A leucine with acidic neighbors sits on one helix of the target, a CheY-like chemotaxis protein from Sphingomicrobium. The binder is a nanobody modeled against this helix and another beside it. All structures here are computed, and every statement about binding is a prediction drawn from them, not a measurement.

Target sequence: MPDDKRQKILVVEDEYLIALDITHTLEDAGFLVVGPHETVADSLEQLAEGMPDCAILDVQLDGEDIELVAVALTNNQVPIIFHSGHAKPSDLEQRFPGSYFCGKPCTPSHLIQTLRTAVSR

Starting nanobody: QVQLQESGGGVVGPGGSLRLACAFSGRISSDLTIAWFRQTPGEERDFVAAIYWSDGSTSYGDFVEGRFTITRDNAKNTVNLQMNFLKPEDTADYYCAALQINEAGILELYWGQGTQVTVSS

Predicted starting complex, target first:
């Protein structure tokens, strides 16, 4: 389709090298990356322009609570993949049931498998 | 549409307190979230605090460290940010933001004009 039917994936990550790695992985798999954005404020402004098909959110976004972005996505029925370090995902599972998780470091194959599951539902 | 007006900014010494207010009006939905952000020149806006209309819950940026409290006065359509134990690094323009889903299911984001907080040495 000439109007680019690639699924749009929002990436919210404040570490540049990690954001570039995720972007490369997603583009190689045929996804369109929206962002990456480093802050809650920039992420919300992006969402106000239009919703993605899925979002990958860094749980540890440089001292900012990612909850505001996650709530906005959930209210618009956009699936979320939380990209977390060694922290347990149990609090996020309670706050955002039905979300997906990929630990840091998240392998390219695991990220893509998780993403394809999230967007197919 | 939502209109926002901040007030309460000013100059205070280290360790001092200020109380910011955000008055909002216009077409309000039940999923309204009011949040505070701050920005220093040349930097991105940082998340400070949010209060969620749906359940009254709150969240804070990590740098707040228990020093700020966000509250809502439903009768006056006002959200307040009580800031205690202010440090020079809290010097910034403070912006109120409103986030809601409109009747068409589209995310709306509104920004106030900002109020300056200066913590002088």
């Amino acid at each position: 389709m000439p109007d680019d039917k690639r699924q749009k994936i929002l990436v919210v990550e404040d570490e540049y090298l990690i954001a570039l790695d995720i972007t490369h992985t997603l583009e190689d798999a045929g996804f369109l990356v929206v962002g990456p954005h480093e802050t809650v404020a920039d992420s919300l402004e992006q969402l106000a322009e239009g919703m993605p098909d899925c979002a990958i959110l860094d749980v540890q976004l440089d001292g900012e609570d990612i909850e505001l972005v996650a709530v906005a996505l959930t209210n618009n029925q956009v699936p979320i993949i939380f990209h977390s370090g060694h922290a347990k995902p149990s609090d996020l599972e309670q706050r955002f049931p039905g979300s997906y998780f990929c630990g840091k470091p998240c392998t390219p194959s695991h990220l893509i498998q998780t993403l394809r599951t999230a967007v197919s539902r | 549409q939502v209109q926002l007006q901040e007030s309460g900014g000013g100059v205070v010494g280290p360790g001092g307190s200020l109380r910011l207010a955000c008055a909002f009006s216009g077409r309000i939905s039940s999923d309204l979230t009011i949040a505070w952000f701050r920005q220093t020149p040349g930097e991105e806006r940082d998340f400070v605090a949010a209060i969620y209309w749906s359940d009254g819950s709150t969240s804070y940026g990590d740098f707040v460290e228990g020093r700020f409290t966000i509250t809502r006065d439903n009768a006056k359509n006002t959200v307040n940010l009580q800031m205690n134990f202010l440090k020079p690094e809290d010097t910034a323009d403070y912006y109120c933001a409103a986030l809601q889903i409109n009747e068409a299911g589209i995310l709306e984001l509104y920004w106030g004009q900002g109020t300056q907080v200066t913590v002088s040495s």

Numbering runs sequentially along each chain, with no antibody scheme. All mutations are in the nanobody, and each design is compared with its parent, the best design so far.

After D31H and L99S, does predicted binding go down? Yes, steeply. In the parent, D31 in CDR1 only grazes target N75, while L99 in CDR3 rests against target L44 and L68. The variant has no reliable pose. Putting a small polar serine against those leucines is a likely cause, though the two mutations are not separated.

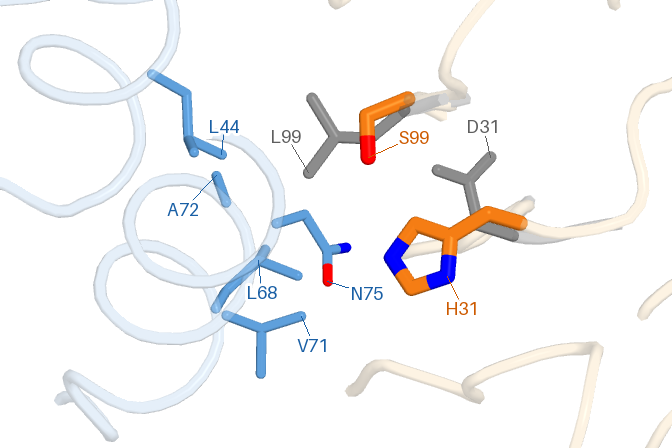
L99S and D31H on the parent's pose near target L44, L68 and N75, with old side chains gray, new ones orange and target residues blue. Only one of the repeated predictions is pictured each time, with dashes for its possible hydrogen bonds; the text counts only contacts that most of the models share.

Does L107G retain, exceed or fall short of the parent's predicted binding? It falls far short. L107 in CDR3 covers a nonpolar patch formed by target L47, A48, M51 and A72, and with glycine the complex cannot be placed with confidence. This lone mutation suggests that the patch needs a substantial side chain, although glycine may also loosen the loop.

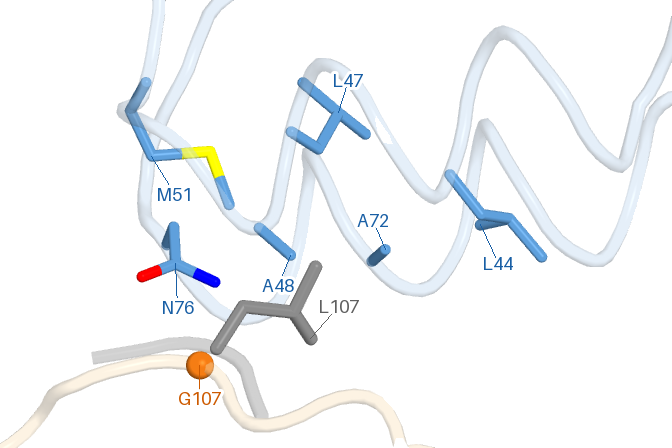
L107G on the parent's pose, near target L47, A48, M51 and A72.

Which way does predicted affinity move with Y52V and L109I? Downward. Y52 in CDR2 lies against target L68 and V71, whereas the shorter valine makes no lasting contact. In CDR3, I109 keeps leucine's contacts with target L44 and E45 and adds A48, but the binder's L107 slips off target M51 and A72. Either loss could explain the decline.

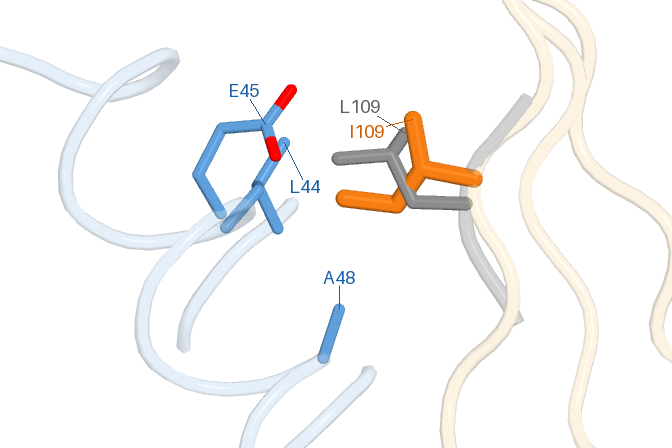
L109I beside target L44, E45 and A48.

Would L99P, L107R and L109F be a step backward? Yes, predicted binding worsens greatly, and no dependable pose emerges. These CDR3 leucines normally cover the surface around target L44, L47 and L68. Proline restricts the backbone, arginine brings charge to a greasy patch, and phenylalanine adds bulk, so any of them might be responsible.

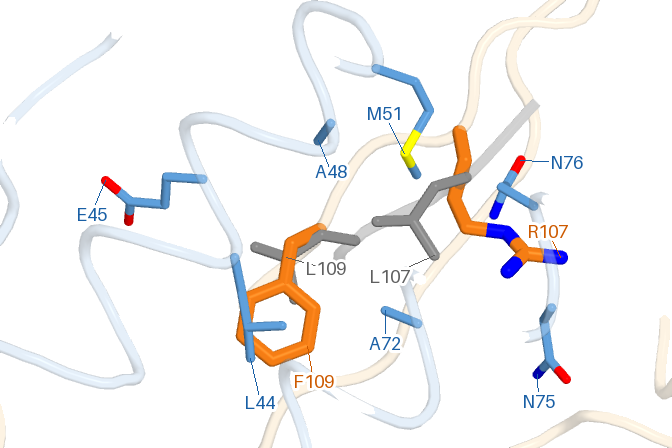
L107R and L109F on the parent's pose, near target L44, E45, A48 and M51.

Are Y52F, I101T and L107F together harmful or helpful to the modeled complex? Neither; they are roughly neutral, but the nanobody sits differently. F52 leaves target L68 and V71 for L20 and H24, and F107 meets target I18 and H83. In CDR3, T101 loses isoleucine's faint touch on target N75 and N76. This design says little about the original site, and the parent stays.

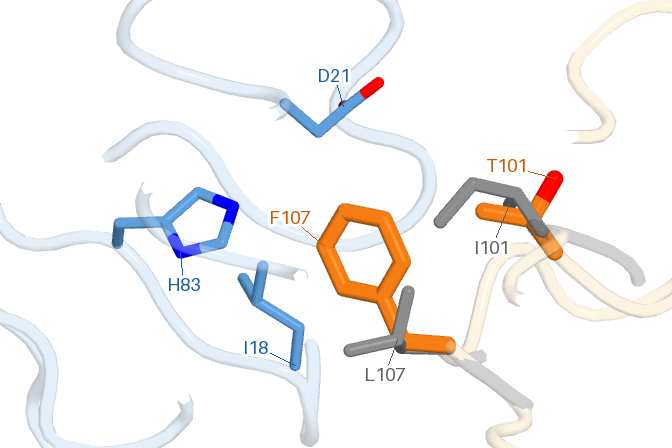
L107F and I101T, with target I18, D21 and H83.

Is predicted binding lost with D31T and L99M? No, it is gained, and this design becomes the parent. T31 skims target N75 just as aspartate did. M99 stays on target L44 but no longer packs against L68, so the contacts do not explain the gain. Removing a negative charge near an acidic target could help, as could methionine's flexibility.

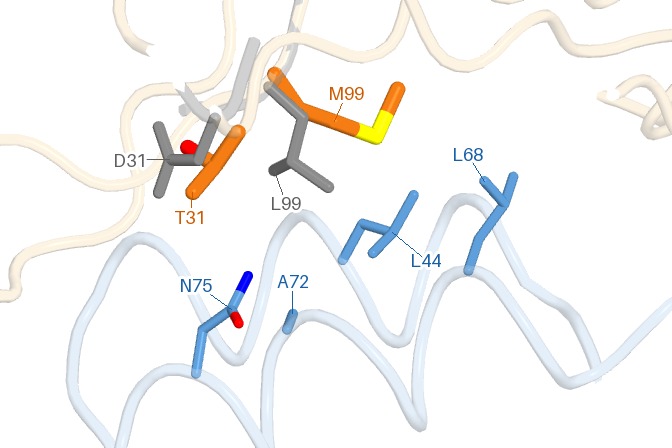
L99M and D31T, with target L44, L68 and N75.

After T31D, S59N and L109I, does predicted binding go down? Yes, sharply, and the pose becomes uncertain. In the parent, T31 brushes target N75, S59 in CDR2 meets target D65, and L109 lies on target L44 and E45. L109I has now appeared in two weaker designs, but never alone, so its share of the blame is unknown.

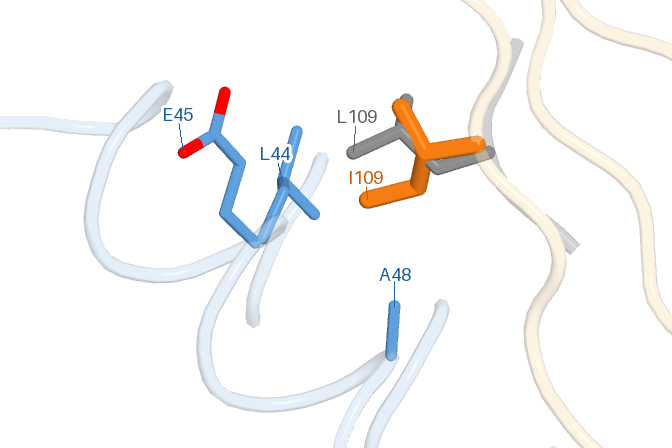
L109I, with target L44, E45 and A48.

Does the design with I101L, G105E and L109Q retain, exceed or fall short of the parent's predicted binding? It falls far short, with no trustworthy pose. In the parent's CDR3, I101 contacts target N75, G105 grazes target N76, and L109 covers target L44 and E45. A polar glutamine against that leucine, or an added glutamate near an acidic surface, could be costly.

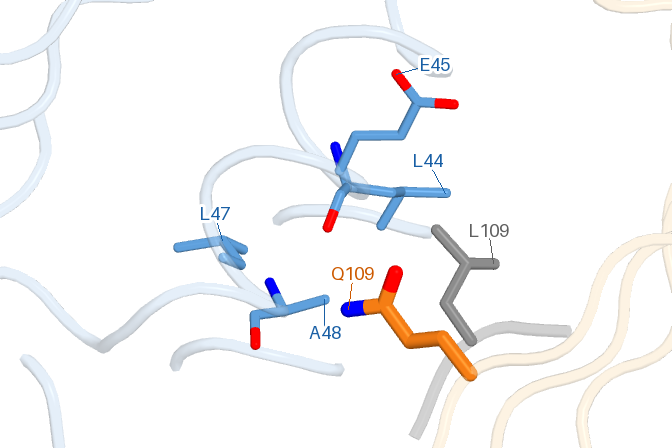
L109Q on the parent's pose, near target L44, E45, L47 and A48.

Which way does predicted affinity move with S59I? Upward, making this the new parent. Serine meets only target D65, while isoleucine also reaches E67 and L68. The larger nonpolar side chain probably helps bury that leucine and the carbon portions of its acidic neighbors. The gain comes even though the binder's L107 loses contact with target A72.

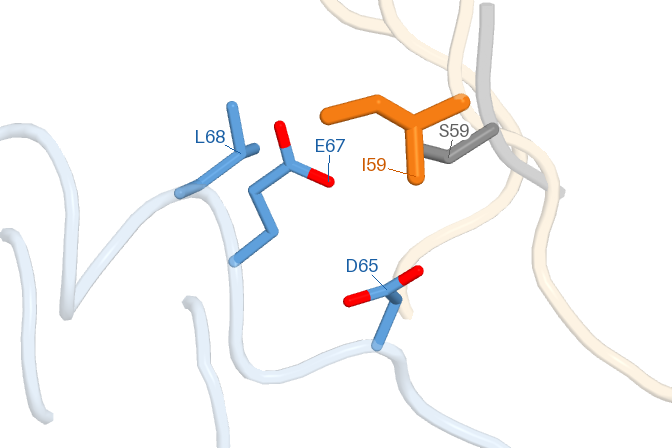
S59I beside target D65, E67 and L68.

Would Y52W be a step backward? No, in the prediction it is more like standing still. In this parent Y52 contacts only target V71, and tryptophan extends to E67 and L68 as well. The larger ring is evidently tolerated, but broader contact brings no clear benefit, and the parent keeps tyrosine.

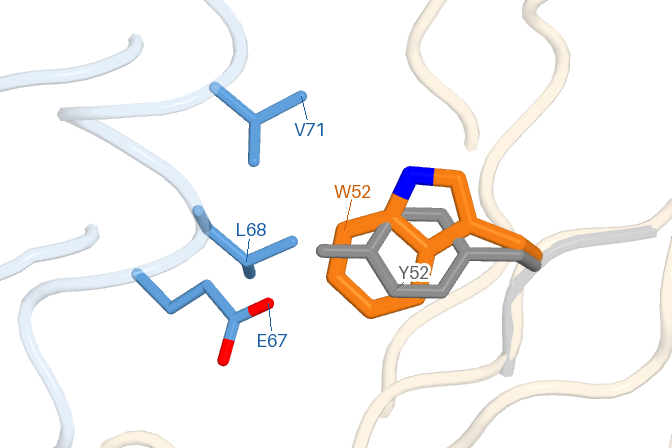
Y52W beside target E67, L68 and V71.

Is T31Y harmful or helpful to the modeled complex? Harmful. Threonine and tyrosine both make only glancing contact with target N75, so the contacts offer no explanation. The ring adds bulk at the rim without finding anything new to rest on.

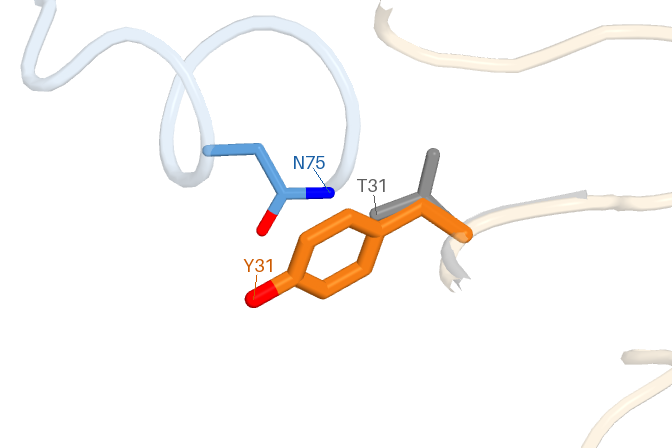
T31Y near target N75.

Is predicted binding lost with M99Y? Yes, it declines severely. Methionine sits against target L44, whereas tyrosine gives up that contact and merely brushes A72. The space seems to suit an aliphatic chain such as leucine or methionine better than a rigid ring with a polar tip.

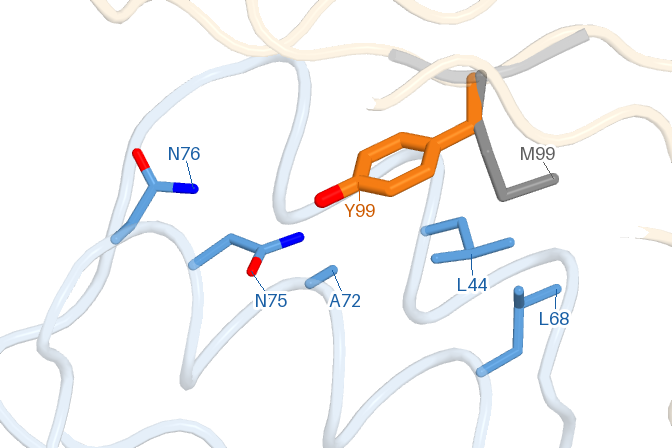
M99Y, with target L44, L68 and A72.

After Y52N and I59Y, does predicted binding go down? Yes, it does. N52 loses tyrosine's contact with target V71. Y59 reaches target V71 and keeps E67, but gives up D65 and L68, while the binder's M99 picks up target A72. Uncovering target L68 and removing the ring at binder position 52 are both plausible costs.

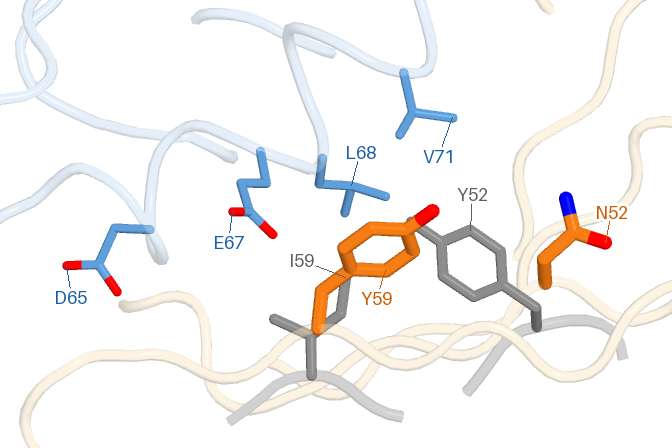
I59Y and Y52N, with target D65, E67, L68 and V71.

Does the design with T33M, A50M and Y52A retain, exceed or fall short of the parent's predicted binding? It falls far short. In CDR1, M33 trades a light touch on target L68 for packing against V71. In CDR2, M50 contacts target L68 as alanine did, and A52 loses V71. The binder's I59 also leaves target L68, and its D62 nears target D65, pairing like charges. The methionines may crowd the site without replacing the ring.

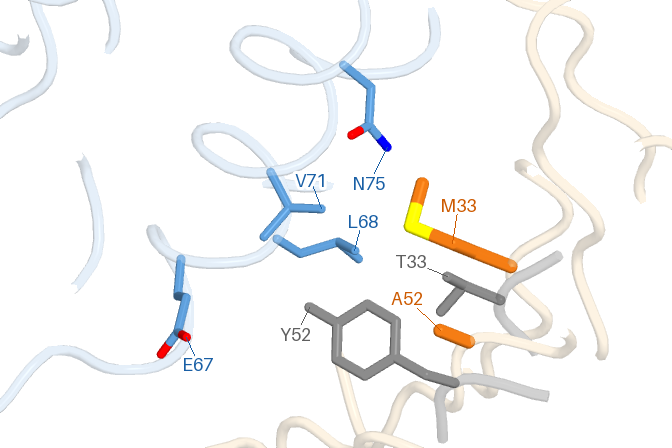
T33M and Y52A, with target E67, L68 and V71.

Which way does predicted affinity move with A50G and I59P? Far downward. Glycine removes the methyl group that meets target L68. Proline abandons target E67 and L68 and scarcely reaches D65. Both mutations uncover the same leucine, and both could disturb the backbone of CDR2.

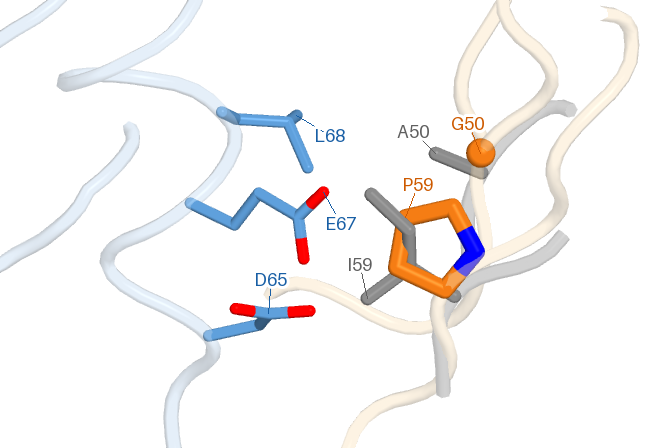
I59P and A50G, with target D65, E67 and L68.

Would Y52W, S54I and L107F be a step backward? No, they are a predicted step forward, and all are kept. W52 again spreads from target V71 to E67 and L68, while CDR2 position 54 makes no stable contact before or after. F107 keeps leucine's contacts with target L47 and A48 and adds L44, M51 and A72. Since Y52W alone is neutral, fuller coverage by phenylalanine is a reasonable explanation, but no design isolates it.

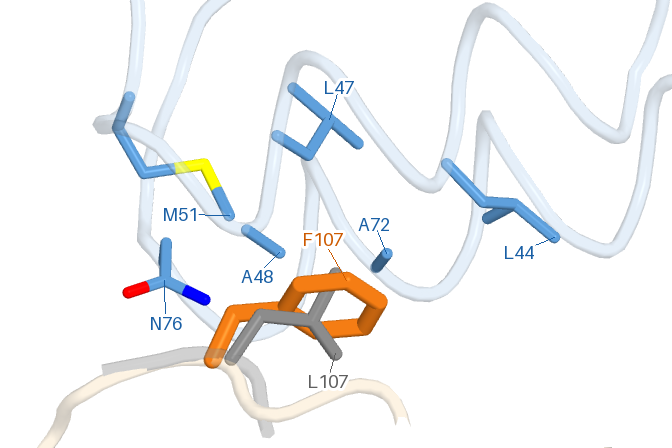
L107F, with target L44, L47, A48, M51 and A72.

This last design is the best overall, carrying D31T, Y52W, S54I, S59I, L99M and L107F. Its predicted binding is far better than that of the start, with moderate confidence in the modeled interface.

Final nanobody: QVQLQESGGGVVGPGGSLRLACAFSGRISSTLTIAWFRQTPGEERDFVAAIWWIDGSTIYGDFVEGRFTITRDNAKNTVNLQMNFLKPEDTADYYCAAMQINEAGIFELYWGQGTQVTVSS

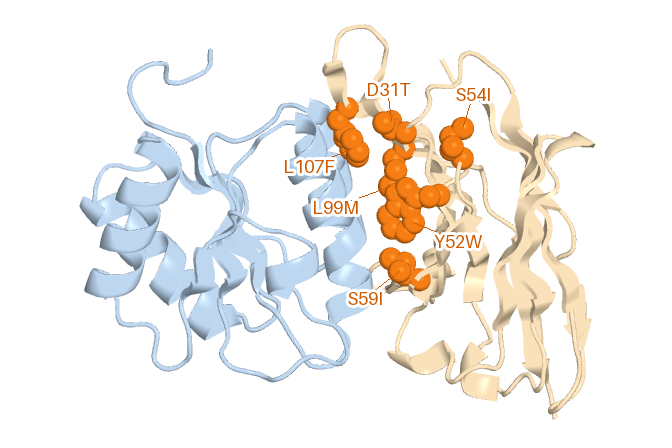
The whole final complex, with the target pale blue, the binder pale orange and side chains that differ from the start as orange spheres.

The predictions favor a binder that covers the nonpolar surface of both target helices. In CDR3, that means a large hydrophobic residue at 107 over target L47, A48, M51 and A72, methionine or leucine at 99 against target L44 and L68, and leucine at 109 beside target L44 and E45. In CDR2, they favor isoleucine at 59, alanine at 50 and an aromatic ring at 52, gathered around target L68 and V71.

The binder's framework contributes too, though no mutation tests it: F37 rests on target V40 and A41, F47 on target D65 and L68, and W111 hydrogen-bonds to target E45.

The clearest things to avoid in the binder are glycine at 107 and tyrosine at 99 or 31. On weaker evidence from combined mutations, the predictions also disfavor small residues at 52, proline at 59 or 99, polar or charged side chains over the nonpolar patch, and added negative charge near this acidic site.